Student: The target is a DUF1902 domain-containing protein from Paenibacillus.

Target sequence: MSRKLVISASAEWVLDDKGEEIFGSISEDERTERLEEMAQGVQELLVDNMDEGATASVTVQIVEDIT

Starting antibody Fv: VH: QVQLQESGPGLVKPSETLSLTCTVSGGSMDSKFQYWGWIRQPPGKGLEWIGSINATGSANYNPSLKSRVTISVDTSKNQFSLKMNSMTAADTAVYYCARQGRLWLSPSSDRPVQFFAYWGQGTLVTVSS VL: QSALTQPPSVSGAPGQRVAISCTGSSANIGAGAAVHWYQQLPRTAPKLLIYGNSNRASGVPDRFSGSQSGTSASLVITGLQPEDEADYFCQSTDLSTNSQVFGTGTKVTVL

Predicted complex (target, then binder):
């Protein structure tokens, strides 16, 4: 069995009023597709900046801000 | 790690059709969120975007060229291609294929930014009798 | 389909600062489309320097910086080096046609 080094990280945007307006004004299907496109872009950014055939799997989601 | 390579004839006669292929290696072309583009540059001059296509065959074209340009994709071969009809001397240029990046920089944006991070080495196409 | 306008050439001595303007229209930069910048060394493909107005691509030195205001953008090179002698192109998107638009190009000469 081979082993691998796994990096786990998170990054967040806090939605401001404009961000809330944008995500509130589009359908649920449009929202899902946009989140998938965002994930694809971040995945590409990660693998483009990593050597040795690194792979990445990225999920983007909207969650409640816990204060 | 993604690499792109143009292939096709370097000489085309006036009024004939240019046909170029770009082969993508070091990655797949399966995502509908990735776009693949053609850009040309006449010798000593600037860059002109020709058009781009995704895995589903959805394409966008430069309006000034749209009437004579067709871009197609074959994801099973990791290739996309350019056909340009009615070539003239003004179409003599280096033709590049490139991956068109789409990146969201803010949740407050209506659209992603779009730029070209990976380019082929380019191939010169000369239109001459 | 208007190209973005750049000065044909700029020059500076090593260590100096040069700036390259990129002027668009209300259909592209003025409508909020981001500006990207490319360096092209002789007989090579363009290389991405700046994306999204001001973000440096991987491996690009911090002496390169970008900014945008109104219908225009600027690429600034500080601490000019001999290897910076190249052609530079801006690029944006015409939002009315969803077309990618490049600038006319600027040759940077290092004196």

Tutor: Every structure and binding outcome here is computed, and none is measured.

Student: Numbering sequentially along each chain, what about heavy-chain G to N at position 101 and W to Y at 104?

Tutor: G101 has no steady contact, while W104 lies against target R34, E37 and M38 and hydrogen-bonds to E37. The pair is predicted to be tolerated, without gain, so the start remains the current lead. N101 hydrogen-bonds to target D48, and Y104 keeps tryptophan's partners, adding a bond to R34. Light-chain S58 loses its bond to target N49, possibly offsetting these additions.

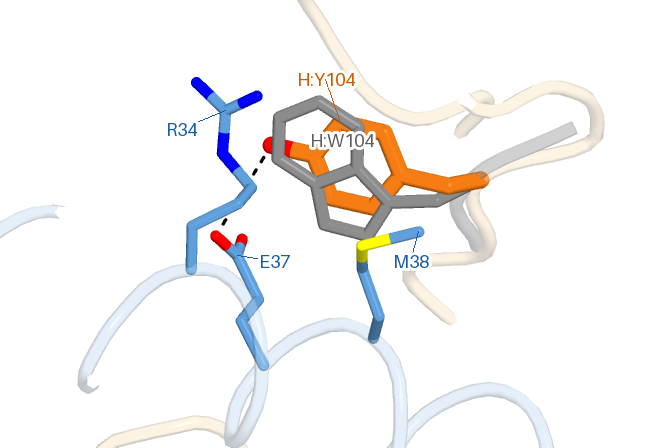
Heavy-chain W (gray) to Y (orange) at position 104, with target R34, E37 and M38 (blue). Dashes in these pictures mark polar contacts in a single prediction; the text follows the consensus of the predictions, so the two can differ.

Student: And heavy-chain W to Y at 104 with Q to E at 100?

Tutor: Q100 has no steady partner. Predicted binding is essentially unchanged. E100 finds none either, and heavy-chain R102 loses its salt bridge to target E37. Tyrosine again covers tryptophan's patch, probably because both combine an aromatic face with a hydrogen-bond donor.

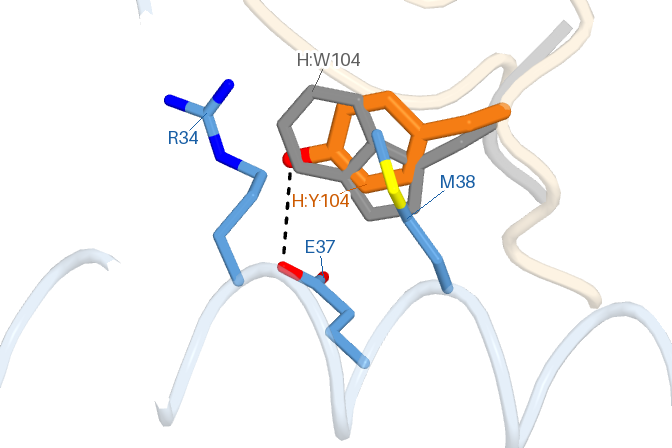
Heavy-chain W to Y at 104, with target R34, E37 and M38.

Student: Suppose the heavy chain takes L to S at 103, W to H at 104, S to Y at 108 and S to Q at 109?

Tutor: In this CDR-H3 stretch, besides W104's contacts, L103 rests on target G41, S108 bonds to D16 and touches K18, and S109 grazes I22 and R34. The variant is predicted to weaken binding greatly. No reliable pose emerges, though shrinking two hydrophobic side chains may contribute.

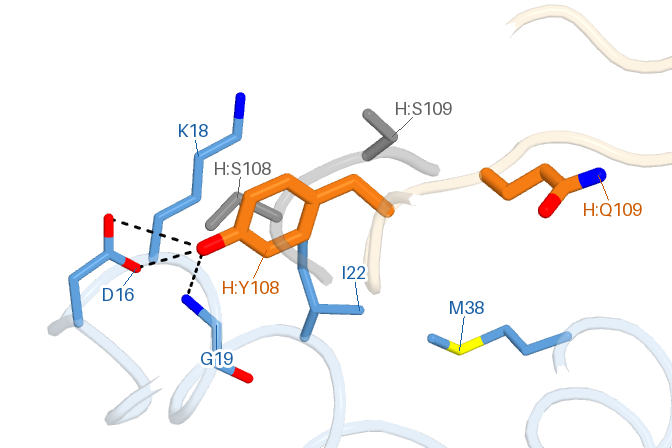
Heavy-chain S to Y at 108 and S to Q at 109, with target D16, K18, G19, I22 and M38.

Student: What about heavy-chain S to R at 106 and S to T at 108?

Tutor: S106 skims target W13, and S108 bonds to D16. These changes are predicted to be damaging. The placement is uncertain, but larger residues might crowd this part of the loop.

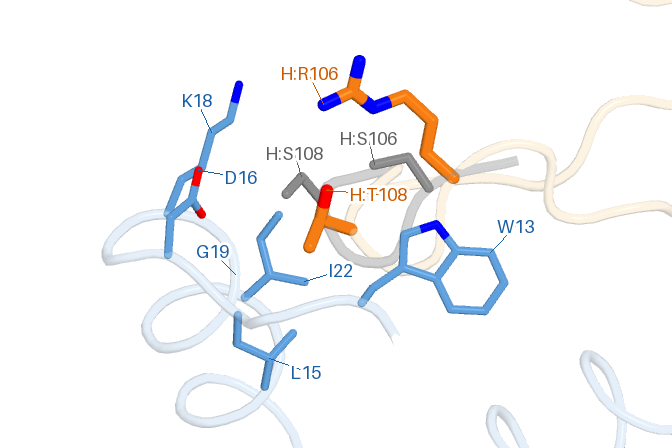
Heavy-chain S to R at 106 and S to T at 108, near target W13, L15, D16 and K18.

Student: Heavy-chain S to A at 31, with W to T at 104?

Tutor: S31 brushes target Q40, and W104 spans R34, E37 and M38. Binding is predicted to weaken. There is no dependable pose, but threonine is probably too small to replace a ring.

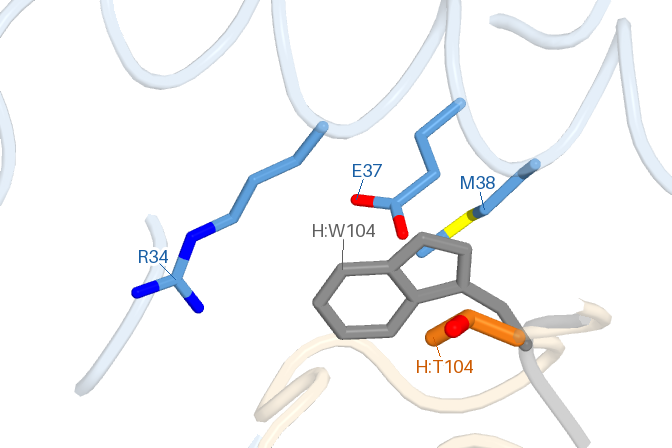
Heavy-chain W to T at 104, with target R34, E37 and M38.

Student: How about heavy-chain R to L at 102, L to D at 103 and L to M at 105, plus light-chain S to G at 58?

Tutor: The old residues respectively pair with target E37, cover G41, graze W13 and bond to N49. The combination is predicted to be severely damaging. Its pose is unresolved, but removing a positive charge and adding a negative one plausibly suits this acidic helix poorly.

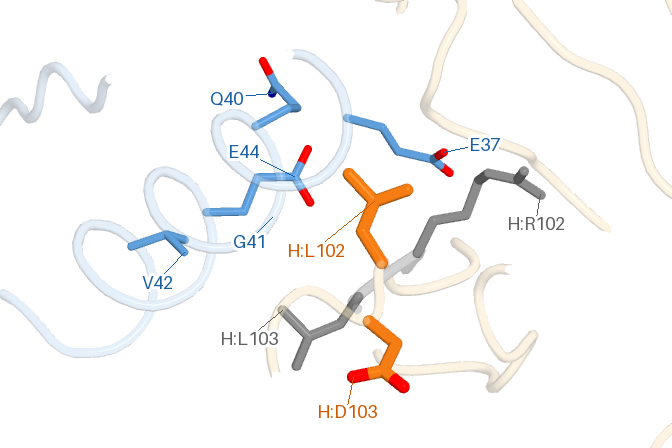
Heavy-chain R to L at 102 and L to D at 103, near target E37, G41 and E44.

Student: And heavy-chain L to W at 103 with P to V at 107?

Tutor: L103 sits on target G41, and P107 against W13 and L15. This is predicted to weaken binding. Without a trustworthy pose, I can only suggest that tryptophan is too bulky or that proline shapes the loop.

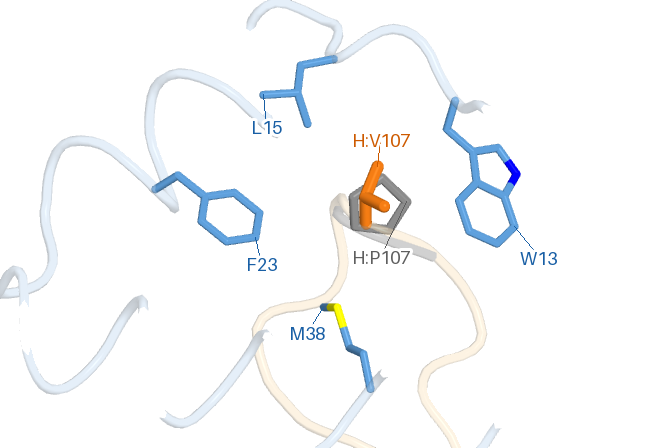
Heavy-chain P to V at 107, with target W13, L15, F23 and M38.

Student: What of heavy-chain F to Y at 33 and S to T at 58?

Tutor: F33, in CDR-H1, contacts target E33, E36, E37 and Q40, while heavy-chain S58 has no steady contact. Together the changes are predicted to be tolerated, with no advantage. T58 stays unengaged, and Y33 trades packing on target E33 for a hydrogen bond to E36, perhaps an even exchange.

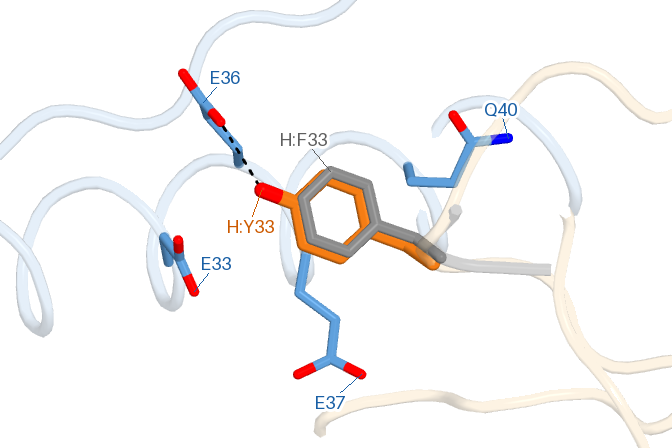
Heavy-chain F to Y at 33, with target E33, E36, E37 and Q40.

Student: Then heavy-chain K to H at 32, F to Y at 33, R to K at 99 and L to Y at 103?

Tutor: K32 and R99 form salt bridges with target E33 and D48, and F33 and L103 pack along the same helix. The set is predicted to be damaging. Y33 and Y103 add hydrogen bonds and K99 pairs with target E44 and D48, but H32 hardly reaches E33. That lost bridge may matter, as may light-chain S58's lost bond to target N49.

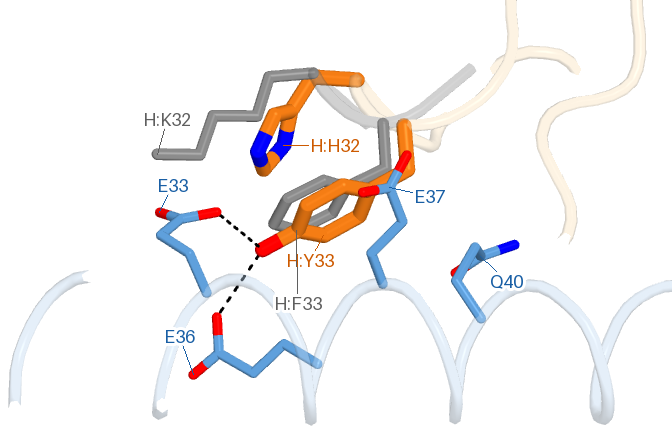
Heavy-chain K to H at 32 and F to Y at 33, with target E33, E36, E37 and Q40.

Student: What about heavy-chain F to H at 33, G to N at 101, W to Y at 104 and Y to L at 118?

Tutor: F33 and W104 flank target E37, G101 is unengaged, and Y118 packs against and bonds to D48. This variant is predicted to strengthen binding and becomes the current lead. H33 and Y104 keep most of the old contacts, N101 bonds to D48 as L118 lets go, and heavy-chain L103 extends to target V42 and L45. N101 and Y104 alone gave no gain, so H33, L118 or the combination probably matters.

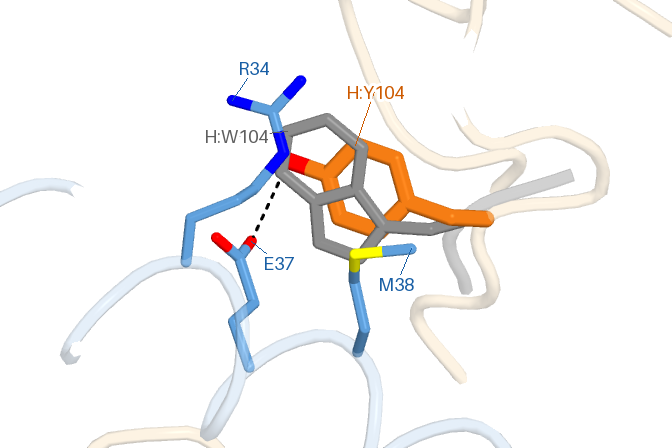
Heavy-chain W to Y at 104, with target R34, E37 and M38.

Student: On that lead, heavy-chain Q to H at 34 and D to L at 110?

Tutor: Q34 touches target Q40 and bonds to E44, while D110 skirts K18, I22 and R34. Binding is predicted to weaken sharply. No convincing pose forms, but D110's charge may suit the basic residues nearby, and histidine may not reproduce glutamine's bond.

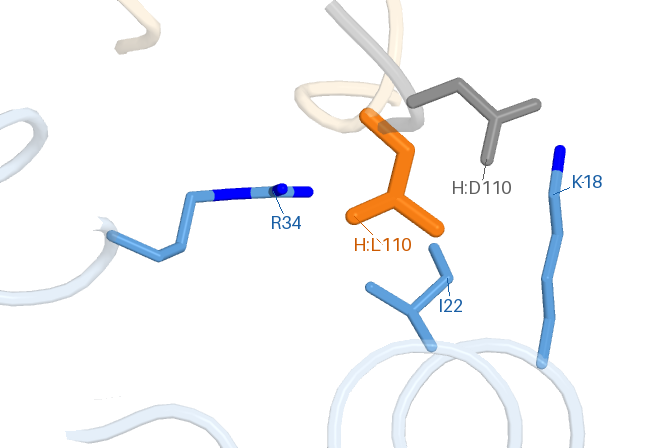
Heavy-chain D to L at 110, overlaid on the earlier design's pose, with target K18, I22 and R34.

Student: And heavy-chain K to Y at 32 with L to I at 103?

Tutor: K32 pairs with target E33, and L103 covers G41, V42 and L45. These are predicted to be highly damaging. Y32 keeps only an uncharged bond and packing with E33, I103 misses V42, and heavy-chain R99 loses a bridge to target E44. Both charge and leucine's shape may count.

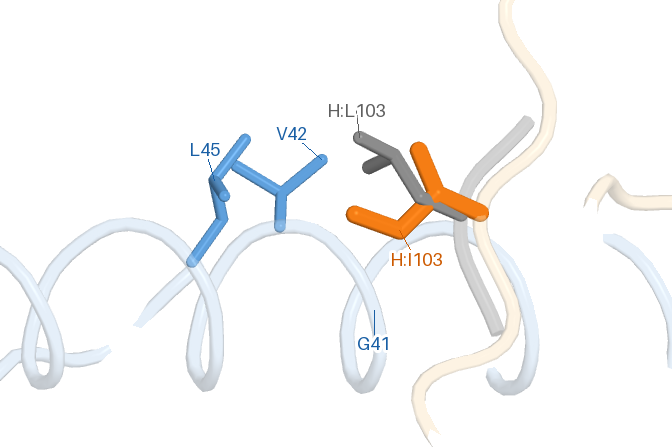
Heavy-chain L to I at 103, with target G41, V42 and L45.

Student: Heavy-chain S to H at 109, with light-chain A to T at 57?

Tutor: S109 grazes target I22 and R34, and A57 grazes N49. The pair is predicted to be advantageous and is carried forward as the current lead. Both new residues remain just as peripheral, so the contacts do not explain the gain.

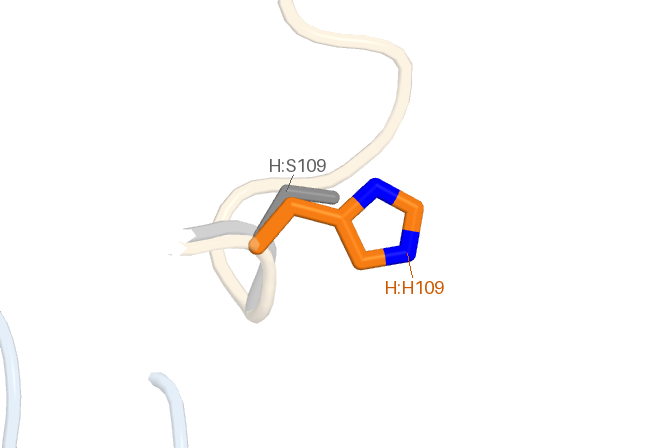
Heavy-chain S to H at 109, with no target residue close enough to show.

Student: What about heavy-chain H to F at 33, Q to D at 100, L to Y at 103 and P to F at 107?

Tutor: In this lead H33 bonds to target E33, Q100 brushes E44, L103 covers the G41 patch, and P107 meets W13 and L15. The variant is predicted to weaken binding substantially. F107 shifts to target residues including F23, L35 and I62, and Y103 keeps its patch. However, H33's bond disappears, as do heavy-chain R102's bridge to target E37 and S31's bond to Q40. Extra packing apparently fails to compensate.

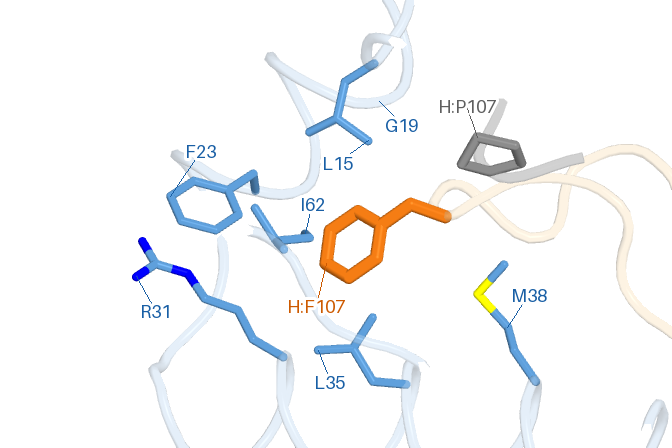
Heavy-chain P to F at 107, with target L15, G19, F23, R31, L35, M38 and I62.

Student: And heavy-chain R to N at 99 and D to R at 110, with light-chain Y to L at 51 and S to L at 58?

Tutor: R99 bridges target E44 and D48, D110 grazes I22 and R34, Y51 rests on L45, and S58 has a backbone bond to N49. Together these are predicted to be damaging. R110 packs on I22 and L58 on N49, but the bridges, the backbone bond and the L45 contact go, probably outweighing that packing.

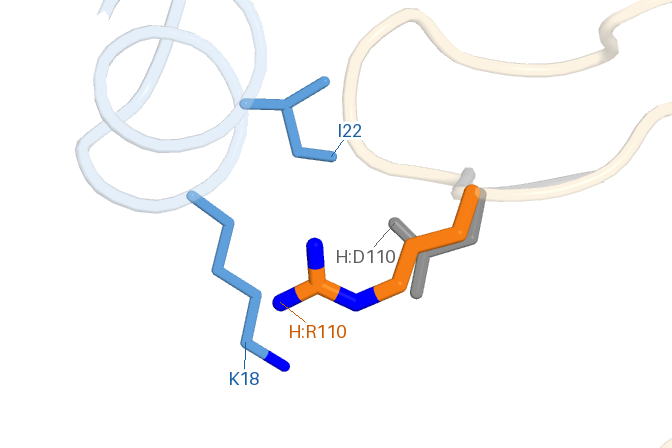
Heavy-chain D to R at 110, with target K18 and I22.

Student: How about heavy-chain S to T at 31 and Y to K at 104?

Tutor: S31 bonds to target Q40, and Y104 spans R34, E37 and M38. Binding is predicted to weaken markedly. T31 scarcely reaches Q40, and K104 gives up the ring's packing while placing positive charge beside R34, which likely repels it.

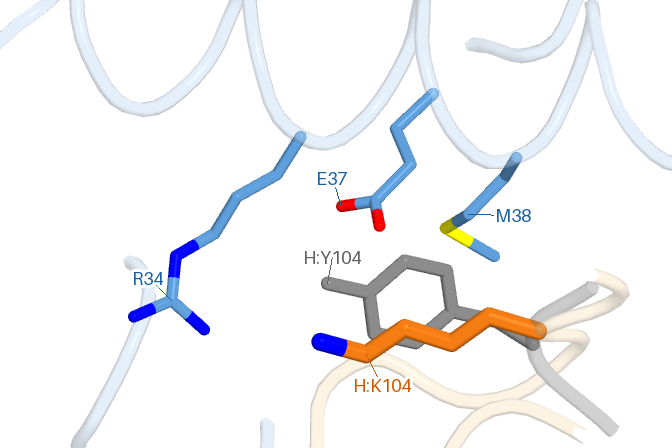
Heavy-chain Y to K at 104, with target R34, E37 and M38.

Student: And heavy-chain R to W at 99 with light-chain Y to I at 51?

Tutor: R99 pairs with target E44 and D48, and Y51, a framework residue, touches L45. This is predicted to be very damaging. W99 bonds to E44 but cannot form salt bridges, and I51 only skims L45. Either loss could be responsible.

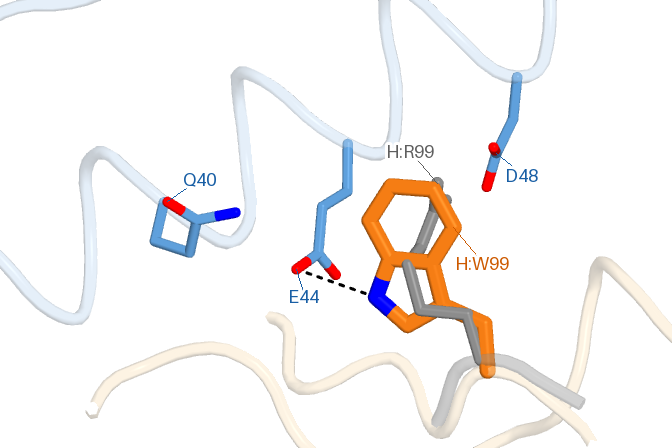
Heavy-chain R to W at 99, with target Q40, E44 and D48.

Student: Which design is best overall, and what does this target want?

Tutor: The lead carrying heavy-chain H33, N101, Y104, H109 and L118 with light-chain T57 is predicted to bind far more strongly than the start, with moderate confidence in its interface.

Final sequence: VH: QVQLQESGPGLVKPSETLSLTCTVSGGSMDSKHQYWGWIRQPPGKGLEWIGSINATGSANYNPSLKSRVTISVDTSKNQFSLKMNSMTAADTAVYYCARQNRLYLSPSHDRPVQFFALWGQGTLVTVSS VL: QSALTQPPSVSGAPGQRVAISCTGSSANIGAGAAVHWYQQLPRTAPKLLIYGNSNRTSGVPDRFSGSQSGTSASLVITGLQPEDEADYFCQSTDLSTNSQVFGTGTKVTVL

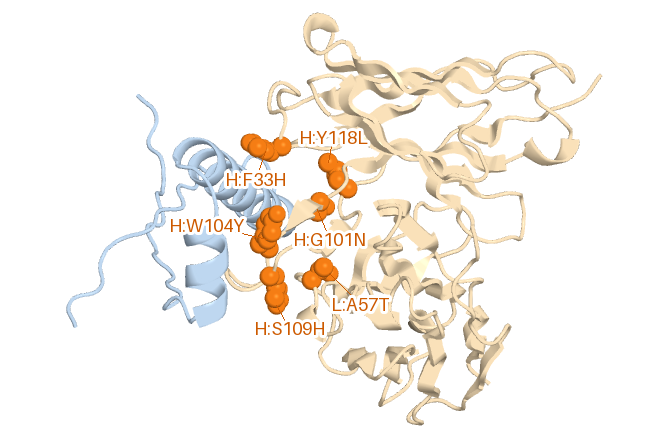
The final complex, with the target pale blue, the binder pale orange and changed side chains as orange spheres.

Tutor: The predictions favor positive charges along the target's acidic helix: heavy-chain K32 for E33, R102 for E37, and R99 for E44 and D48. Polar heavy-chain S31, H33 and N101 add bonds to target Q40, E33 and D48. Heavy-chain 104 suits tyrosine or tryptophan, and leucine at 103 covers target G41, V42 and L45, helped at L45 by light-chain Y51. Heavy-chain P107 and S108 fit the target's W13 to K18 stretch.

Although changes came in groups, which blurs individual blame, the predictions argue against removing those positive charges, replacing heavy-chain L103, P107 or D110, or putting a small or positive residue at 104.